The target is a DUF3990 domain-containing protein from Bacteroidales.

Target sequence: MTTFYHGSPELFDKFDLSKAGDGTGIKFGFGVYLTESEASAVHYSQPRNQPLTKDHYLYTVEIPDLTDDNHLVSAKPVPAAIVQRAKANLGKPIPEEKTRQGKEFRKWLGLTLTGSKKVDVASEKAAAEFLDSIGVFCNVWPQAQSKPDGLKNCAVFNAANVQIVKREHIEINRQGGHFVVVENSIKTI

Starting minibinder: MTREEKIAALKKFGKAYVKAAGDHNDNDVLDFIDFIALGGSGGEGEFDVSKYPALEDPAFIAELQLLLDPESPDYLTEEEIIKLVLQ

Here is the predicted structure of the unmutated complex.
């Protein structure tokens, strides 16, 4: 199991993608968005373009360990094992140029599965469901491309793969362009 | 930095970020905004921050973050930044 963080204004016991309500969170795929950066999770606990919400929570979560065959890396080639599993389950050829980056592959899958002309929530959800069904449970990207061995972000396609291991109520303050935790405000709940 | 200098820097680095990210749309710009908000970290793709050493300077990033703060006189909305970077 690998540890990640998630910030949210909402209190919950488990992730539920049917309640996500986020029409803008598909750039890296449809799923639960997680980060190894606690600071990033705190920043994202406040919804974009909204007044400060009443409450803020920091979730510590565990996901399955990443293997060579169980995830996409957004800017890297798709592993041959994943391409072969996708080909076998899709029942049609996969263009080689669409496997050169995980993001191109995911977008192509969603468009192909739905017949959509443009990437949208439905096409990304279809891609996420298909990938999960063949054992590819998330999409991964580094927090900074110049630091590929640094902290990671991921979008986990199925909420069942995200286990909450700690939940904290936090108070946040705006500091310049982002939010930080108010000293001594953290309460485990 | 003056407001004009901050805006010129944001535009310059925003354009470089969007070019590296490769989608060339509003979502690339929103990702760049979060990159600046988080202290020059986060974000996507092939953006190589080592080519832009100013973005590794915390004081410089803090100046750009004033453009993101609604309580700052320098504030730009996300819509304004999208138009600035994608024009």
């Amino acid at each position: 199991m690998t540890t990640f963080y998630h910030g949210s204004p909402e209190l919950f016991d488990k992730f539920d993608l049917s309640k996500a309500g986020d029409g803008t969170g598909i750039k890296f795929g449809f799923g639960v968005y997680l980060t190894e950066s606690e600071a990033s999770a705190v920043h994202y606990s406040q919804p974009r373009n909204q007044p400060l919400t009443k409450d803020h929570y920091l979730y510590t979560v565990e996901i399955p360990d990443l293997t060579d065959d169980n995830h996409l890396v957004s800017a890297k080639p798709v592993p041959a094992a994943i391409v072969q599993r996708a080909k076998a389950n899709l029942g049609k050829p996969i263009p080689e140029e669409k496997t050169r980056q995980g993001k191109e592959f995911r977008k192509w899958l969603g468009l192909t599965l739905t017949g959509s002309k443009k990437v949208d929530v439905a096409s990304e959800k279809a891609a996420a469901e298909f990938l999960d069904s063949i054992g590819v449970f998330c999409n991964v990207w580094p927090q900074a491309q110049s630091k590929p061995d640094g902290l990671k972000n991921c979008a986990v396609f199925n909420a069942a793969n995200v286990q909450i291991v700690k939940r904290e109520h936090i108070e946040i303050n705006r500091q310049g362009g982002h939010f930080v935790v108010v000293e001594n405000s953290i309460k485990t709940i | 930095m003056t407001r004009e200098e901050k805006i010129a820097a944001l535009k310059k680095f925003g354009k470089a970020y969007v070019k590296a990210a490769g989608d060339h749309n509003d979502n690339d710009v929103l990702d760049f905004i979060d990159f600046i908000a988080l202290g020059g970290s986060g974000g996507e793709g092939e953006f190589d921050v080592s080519k832009y050493p100013a973005l590794e300077d915390p004081a410089f990033i803090a100046e750009l973050q004033l453009l993101l703060d609604p309580e700052s006189p320098d504030y730009l909305t996300e819509e304004e930044i999208i138009k600035l970077v994608l024009q």

Nothing here rests on measurement: every structure and every effect on binding is a prediction.

May I ask whether Ala21→Leu, in helix 1 of a binder that cannot yet be placed reliably on the target, is bad news for predicted binding? Yes, it is. The variant's placement is uncertain too, so contacts cannot explain the loss. The starting design remains the parent, the best design so far and the one to be mutated next.

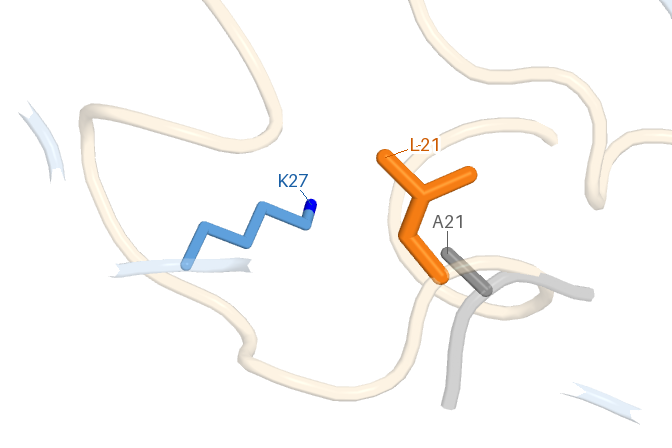
Ala21→Leu is shown with target Lys27; in the close-ups, old side chains are gray, new ones orange and target residues blue. The close-ups each come from a single predicted structure, whose polar contacts are dashed; a bond that most other predictions lack is treated as absent in the text.

Does Leu38→Ala + Gly42→Ala + Glu78→Met, at binder positions in helix 2, a loop and helix 4 with no established contacts, bring stronger predicted binding than the parent's? No, predicted binding weakens. The binder still finds no definite place on the target, and no single mutation can be blamed.

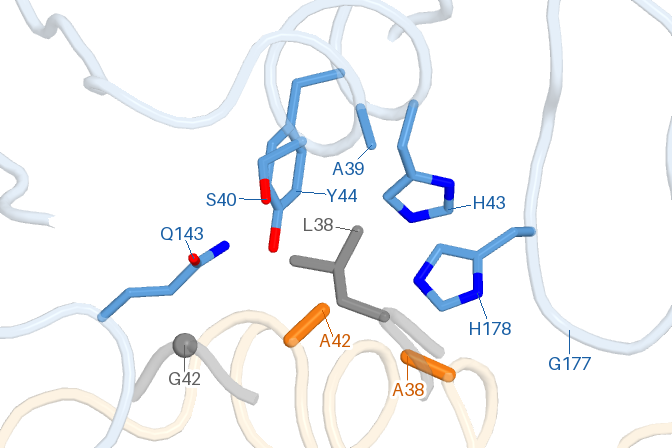
Leu38→Ala and Gly42→Ala are shown with target Ser40, His43, Tyr44, Gln143 and His178.

What does Leu38→Glu, again at a helix 2 position with no known partner, do to predicted binding? It impairs it. A charged side chain replaces a hydrophobic one, but with neither complex reliably modelled the cause is unclear. The parent stays.

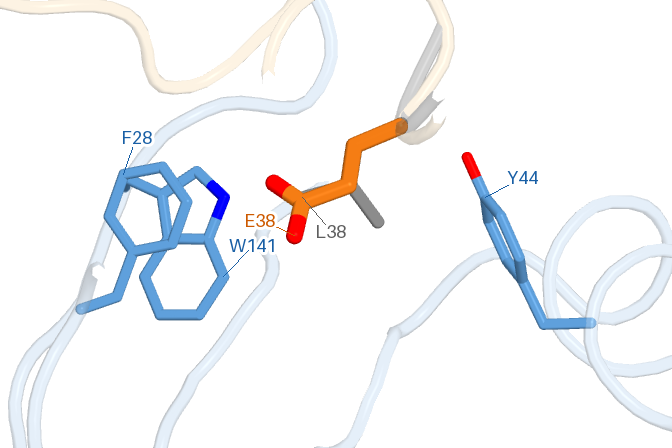
Leu38→Glu is shown with target Phe28, Tyr44 and Trp141, with the old binder superimposed on the new pose.

Is Leu30→Phe + Asp31→Glu + Glu44→Ser, changing two helix 2 residues and a loop residue of the still unplaced binder, bad news for predicted binding? No, it's good news, and this variant becomes the parent. The binder now takes a definite position. Its Phe30 rests against target Arg48, its Glu31 lies against target Lys27 and Phe28 and forms a salt bridge with the lysine, and its Ser44 grazes target Phe28 and Pro142 to Ala144. An aromatic ring suits arginine's flat side chain, and glutamate reaches farther than aspartate, but the three mutations share the credit.

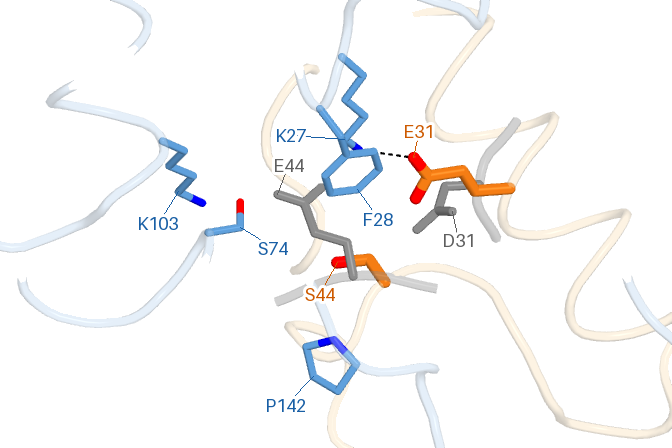
Glu44→Ser and Asp31→Glu are shown with target Lys27, Phe28, Lys103 and Pro142.

Does Glu31→Lys, replacing the binder residue that meets target Phe28 and pairs with target Lys27, strengthen predicted binding? No, predicted binding weakens, and the parent keeps Glu31. Lys31 makes no lasting contact, and binder Gly45 loses its backbone hydrogen bond to target Pro142. The charge reversal probably turns attraction to Lys27 into repulsion.

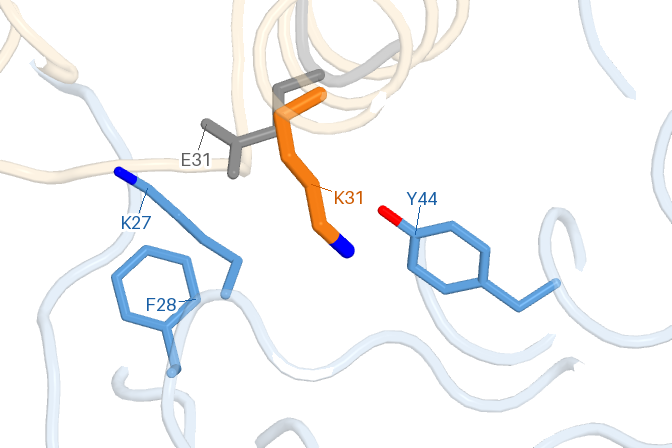
Glu31→Lys is shown with target Lys27, Phe28 and Tyr44.

In the parent, Ala21 brushes target Lys27, while loop residues Gly42 and Gly45 hydrogen-bond, backbone to backbone, with target Ala144 and Pro142. What does Ala21→Ser + Gly42→Ile + Gly45→Ser do to predicted binding? It impairs it, and the parent stands.

Ser21 hydrogen-bonds to target Lys27, Ile42 leans on target Tyr44, and Ser45 meets target Pro142 and bonds through backbone to Gln145. Binder Gly43 and Asp48 also gain hydrogen bonds. However, both original glycine bonds vanish, as do the salt bridge from binder Asp23 to target Lys27 and the contacts of binder Phe35 and Ala37 with target Ala144 and His178. The added side chains may reshape the loop at the expense of its surroundings.

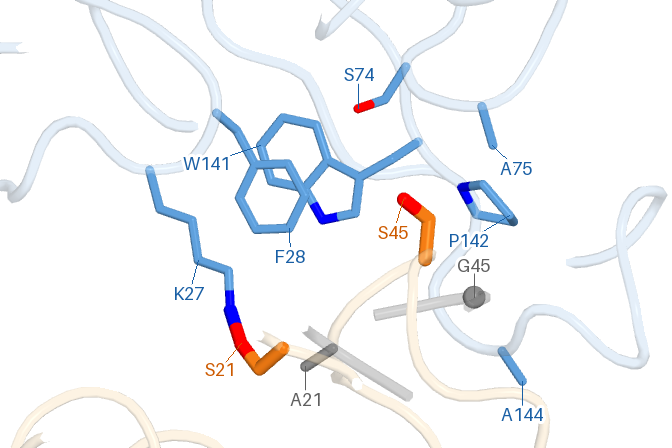
Gly45→Ser and Ala21→Ser are shown with target Lys27, Phe28, Pro142 and Ala144.

Binder Asp34, in helix 2, nestles against target His43 and Tyr44, hydrogen-bonds to both and forms a salt bridge with target Arg48; binder Leu68, in helix 3, contacts target Gly177. Is Asp34→Ser + Leu68→Phe bad news for predicted binding? Yes, very bad news. The binder can no longer be placed reliably, and both mutations are dropped. Losing aspartate's polar network is a plausible cause, though the bulkier Phe68 may contribute.

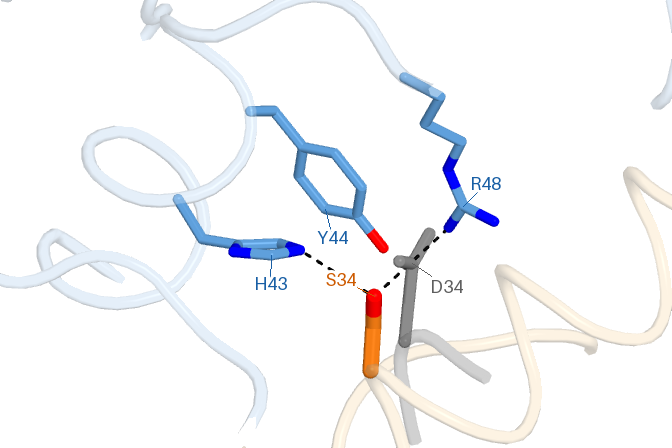
Asp34→Ser is shown with target His43, Tyr44 and Arg48.

Does Gln65→Asp, at a helix 3 position that only skims target Gly176, Gly177 and His178, bring stronger predicted binding? Yes, much stronger binding is predicted, and this is the new parent. Asp65 sits against target Gly176 and hydrogen-bonds to the backbone of Gly177, while binder Leu38 gains contact with target His178. Glycines leave the backbone exposed, and a short carboxylate is probably well suited to accepting a hydrogen bond there.

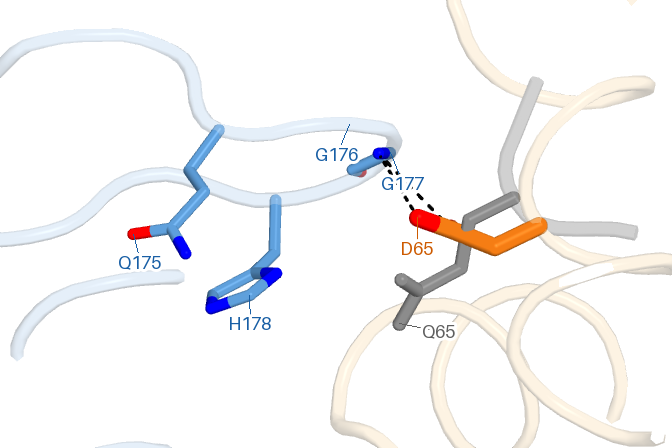
Gln65→Asp is shown with target Gln175, Gly176, Gly177 and His178.

Binder Phe35, in helix 2, rests on target Ala144, and loop residue Glu56 lightly touches target Ser146. What does Phe35→Trp + Glu56→Phe do to predicted binding? It impairs it, so neither is kept. Trp35 holds on to Ala144 and adds a hydrogen bond to its backbone, while Phe56 stays peripheral. But binder Gly40 and Gly42 lose their backbone bonds to target Ser146 and Ala144, and binder Val49 leaves Ala144. The larger ring may crowd the loop, although it is not tested alone.

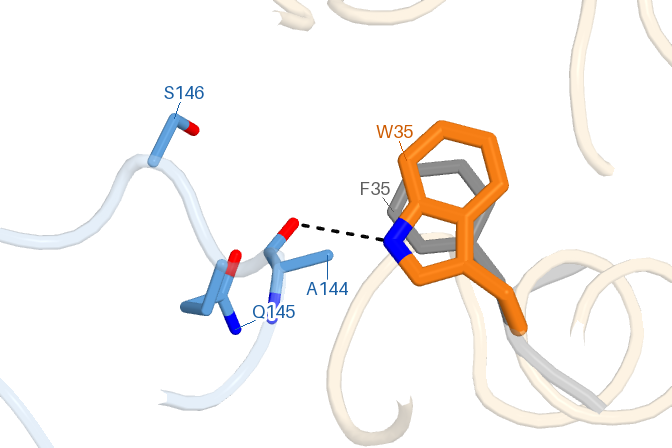
Phe35→Trp is shown with target Ala144, Gln145 and Ser146.

Binder Gly43 makes a backbone hydrogen bond to target Asn153, and Asp65 holds target Gly176 and Gly177. Is Gly43→Tyr + Asp65→Gln bad news for predicted binding? Yes, the predicted loss is large, and the parent stays. Tyr43 lies against target Tyr44, Trp141 and Asn153, with binder Gly42 taking over the bond to Asn153, but Gln65 merely grazes Gly176. Binder Phe35, Leu38 and Gly40 lose their links to target Ala144, His178 and Ser146, respectively. Undoing Asp65 could explain much of this, leaving tyrosine's own effect uncertain.

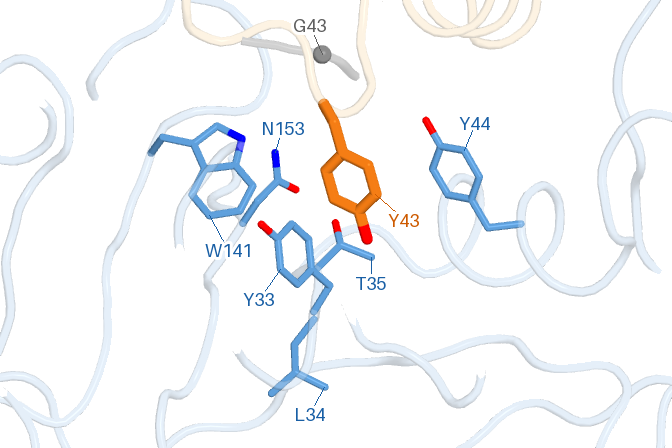
Gly43→Tyr is shown with target Tyr44, Trp141 and Asn153.

Binder Gly42 and Gly45 pair with the backbone of target Ala144 and Pro142, while Leu66, in helix 3, has no regular partner. Does Gly42→Ala + Gly45→Ala + Leu66→Asn strengthen predicted binding? No, predicted binding weakens sharply, and the variant is set aside. Both backbone bonds disappear: Ala42 meets target Gln143, and Ala45 only brushes its neighbours. Binder Gly43 gains a backbone bond to Gln143, but binder Phe35 and Val49 leave target Ala144, and Gly40 releases target Ser146. The loop may need conformations that glycine adopts most easily. Asn66, still out of contact, could also unsettle the binder's fold.

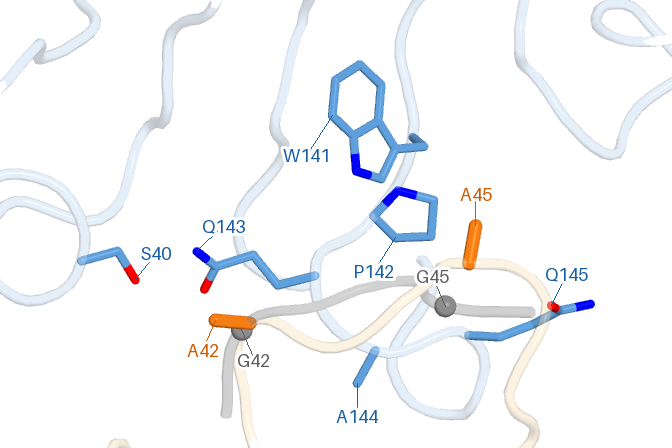
Gly45→Ala and Gly42→Ala are shown with target Trp141, Pro142, Gln143, Ala144 and Gln145.

What does Asp69→Asn, at a binder loop position lying against target Gly176, do to predicted binding? It leaves it essentially unchanged, and the parent keeps Asp69. The similarly sized asparagine makes the same contact, suggesting that charge matters little here.

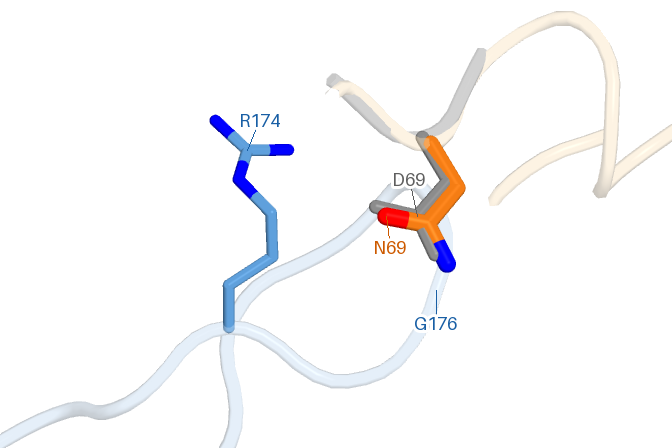
Asp69→Asn is shown with target Arg174 and Gly176.

Binder Glu31 engages target Lys27 and Phe28, and loop residue Phe47 just reaches target Ala144. Is Glu31→Lys + Phe47→Asn bad news for predicted binding? Yes, very much so, and the parent stands. The complex loses any dependable arrangement. Lys31 already hurt an earlier parent, and removing Phe47 may also deprive the loop of hydrophobic support, though its share is unknown.

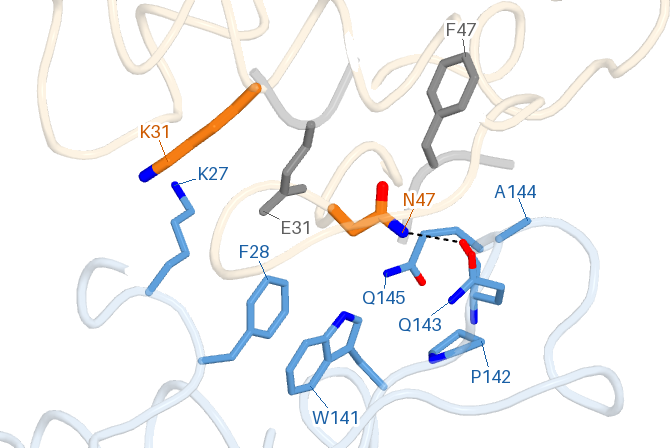
Glu31→Lys and Phe47→Asn are shown with target Lys27, Phe28, Pro142 and Ala144.

Does Asn27→Glu, at a helix 2 position with no persistent target contact, bring stronger predicted binding? No; predicted binding roughly matches that of the parent, which is retained. Binder Glu27 approaches target Lys27 without forming a salt bridge, and binder Val49 loses contact with target Ala144. The added charge seems too loosely engaged to help.

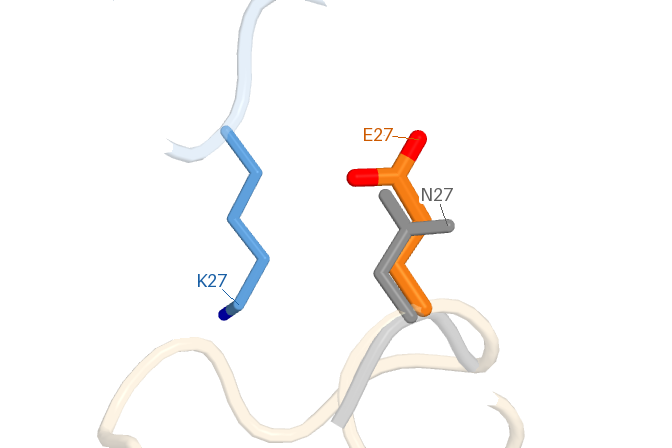
Binder Asn27→Glu is shown with target Lys27.

Binder Ala21 lightly touches target Lys27 and Lys103, while binder Asn27 has no steady partner. What does Ala21→Val + Asn27→Glu do to predicted binding? It enhances it, and both mutations are kept. Val21 brushes the same lysines, Glu27 grazes target Lys27, and binder Gly40 loses its backbone bond to target Ser146. Since Glu27 alone is neutral, valine appears to make the difference, at least in its company. The contacts do not explain why, and leucine's poor showing in the starting design warns against simply adding bulk.

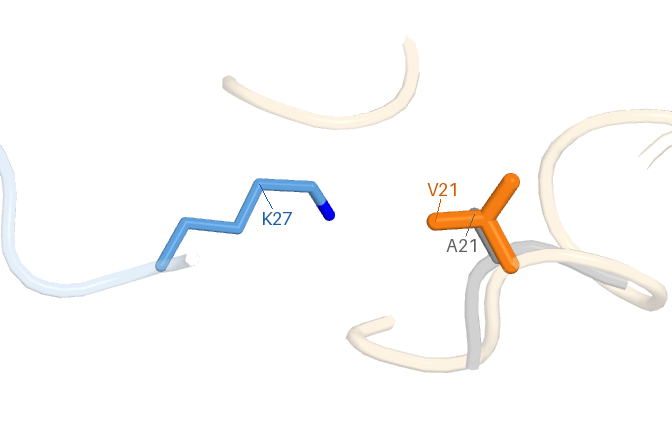
Ala21→Val is shown with target Lys27.

Which design is best overall? This last variant, carrying Ala21→Val + Asn27→Glu + Leu30→Phe + Asp31→Glu + Glu44→Ser + Gln65→Asp. It is predicted to bind far better than the start, with a well-defined interface.

Final sequence: MTREEKIAALKKFGKAYVKAVGDHNDEDVFEFIDFIALGGSGGSGEFDVSKYPALEDPAFIAELDLLLDPESPDYLTEEEIIKLVLQ

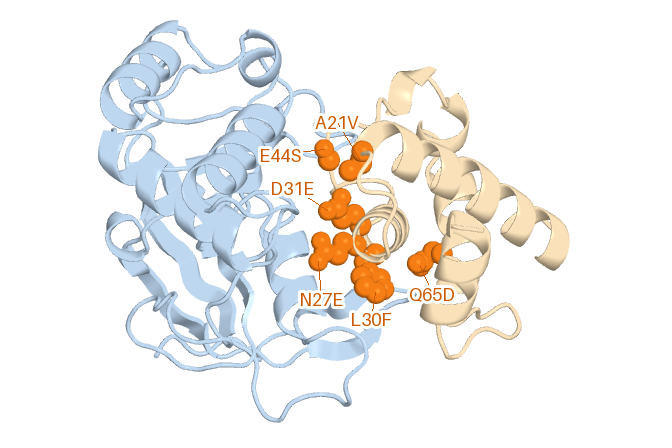
The final complex shows the target in pale blue and the binder in pale orange, with side chains that differ from the start as orange spheres.

What, then, does this target want from a binder? The predictions favor acidic side chains facing its basic ones. Binder Asp23, Asp28 and Glu31 surround target Lys27, with Asp23 also reaching Lys107. Binder Glu46 pairs with target Lys103, and binder Asp34 and Glu78 with target Arg48, while Asp34 also hydrogen-bonds to target His43 and Tyr44. The clearest single gain comes from aspartate at binder position 65, against the backbone of target Gly177.

Nonpolar residues complete the modelled interface: binder Phe30 on target Arg48, Phe35 and Val49 on target Ala144, and Ala37 and Leu38 by target His178. The predictions also favor valine at binder position 21, alongside Glu27, and glycines at 42 and 45, whose backbones pair with target Ala144 and Pro142. They argue against lysine at binder position 31 and, on evidence from combined mutations only, against removing Asp34, enlarging Phe35 or giving those glycines side chains.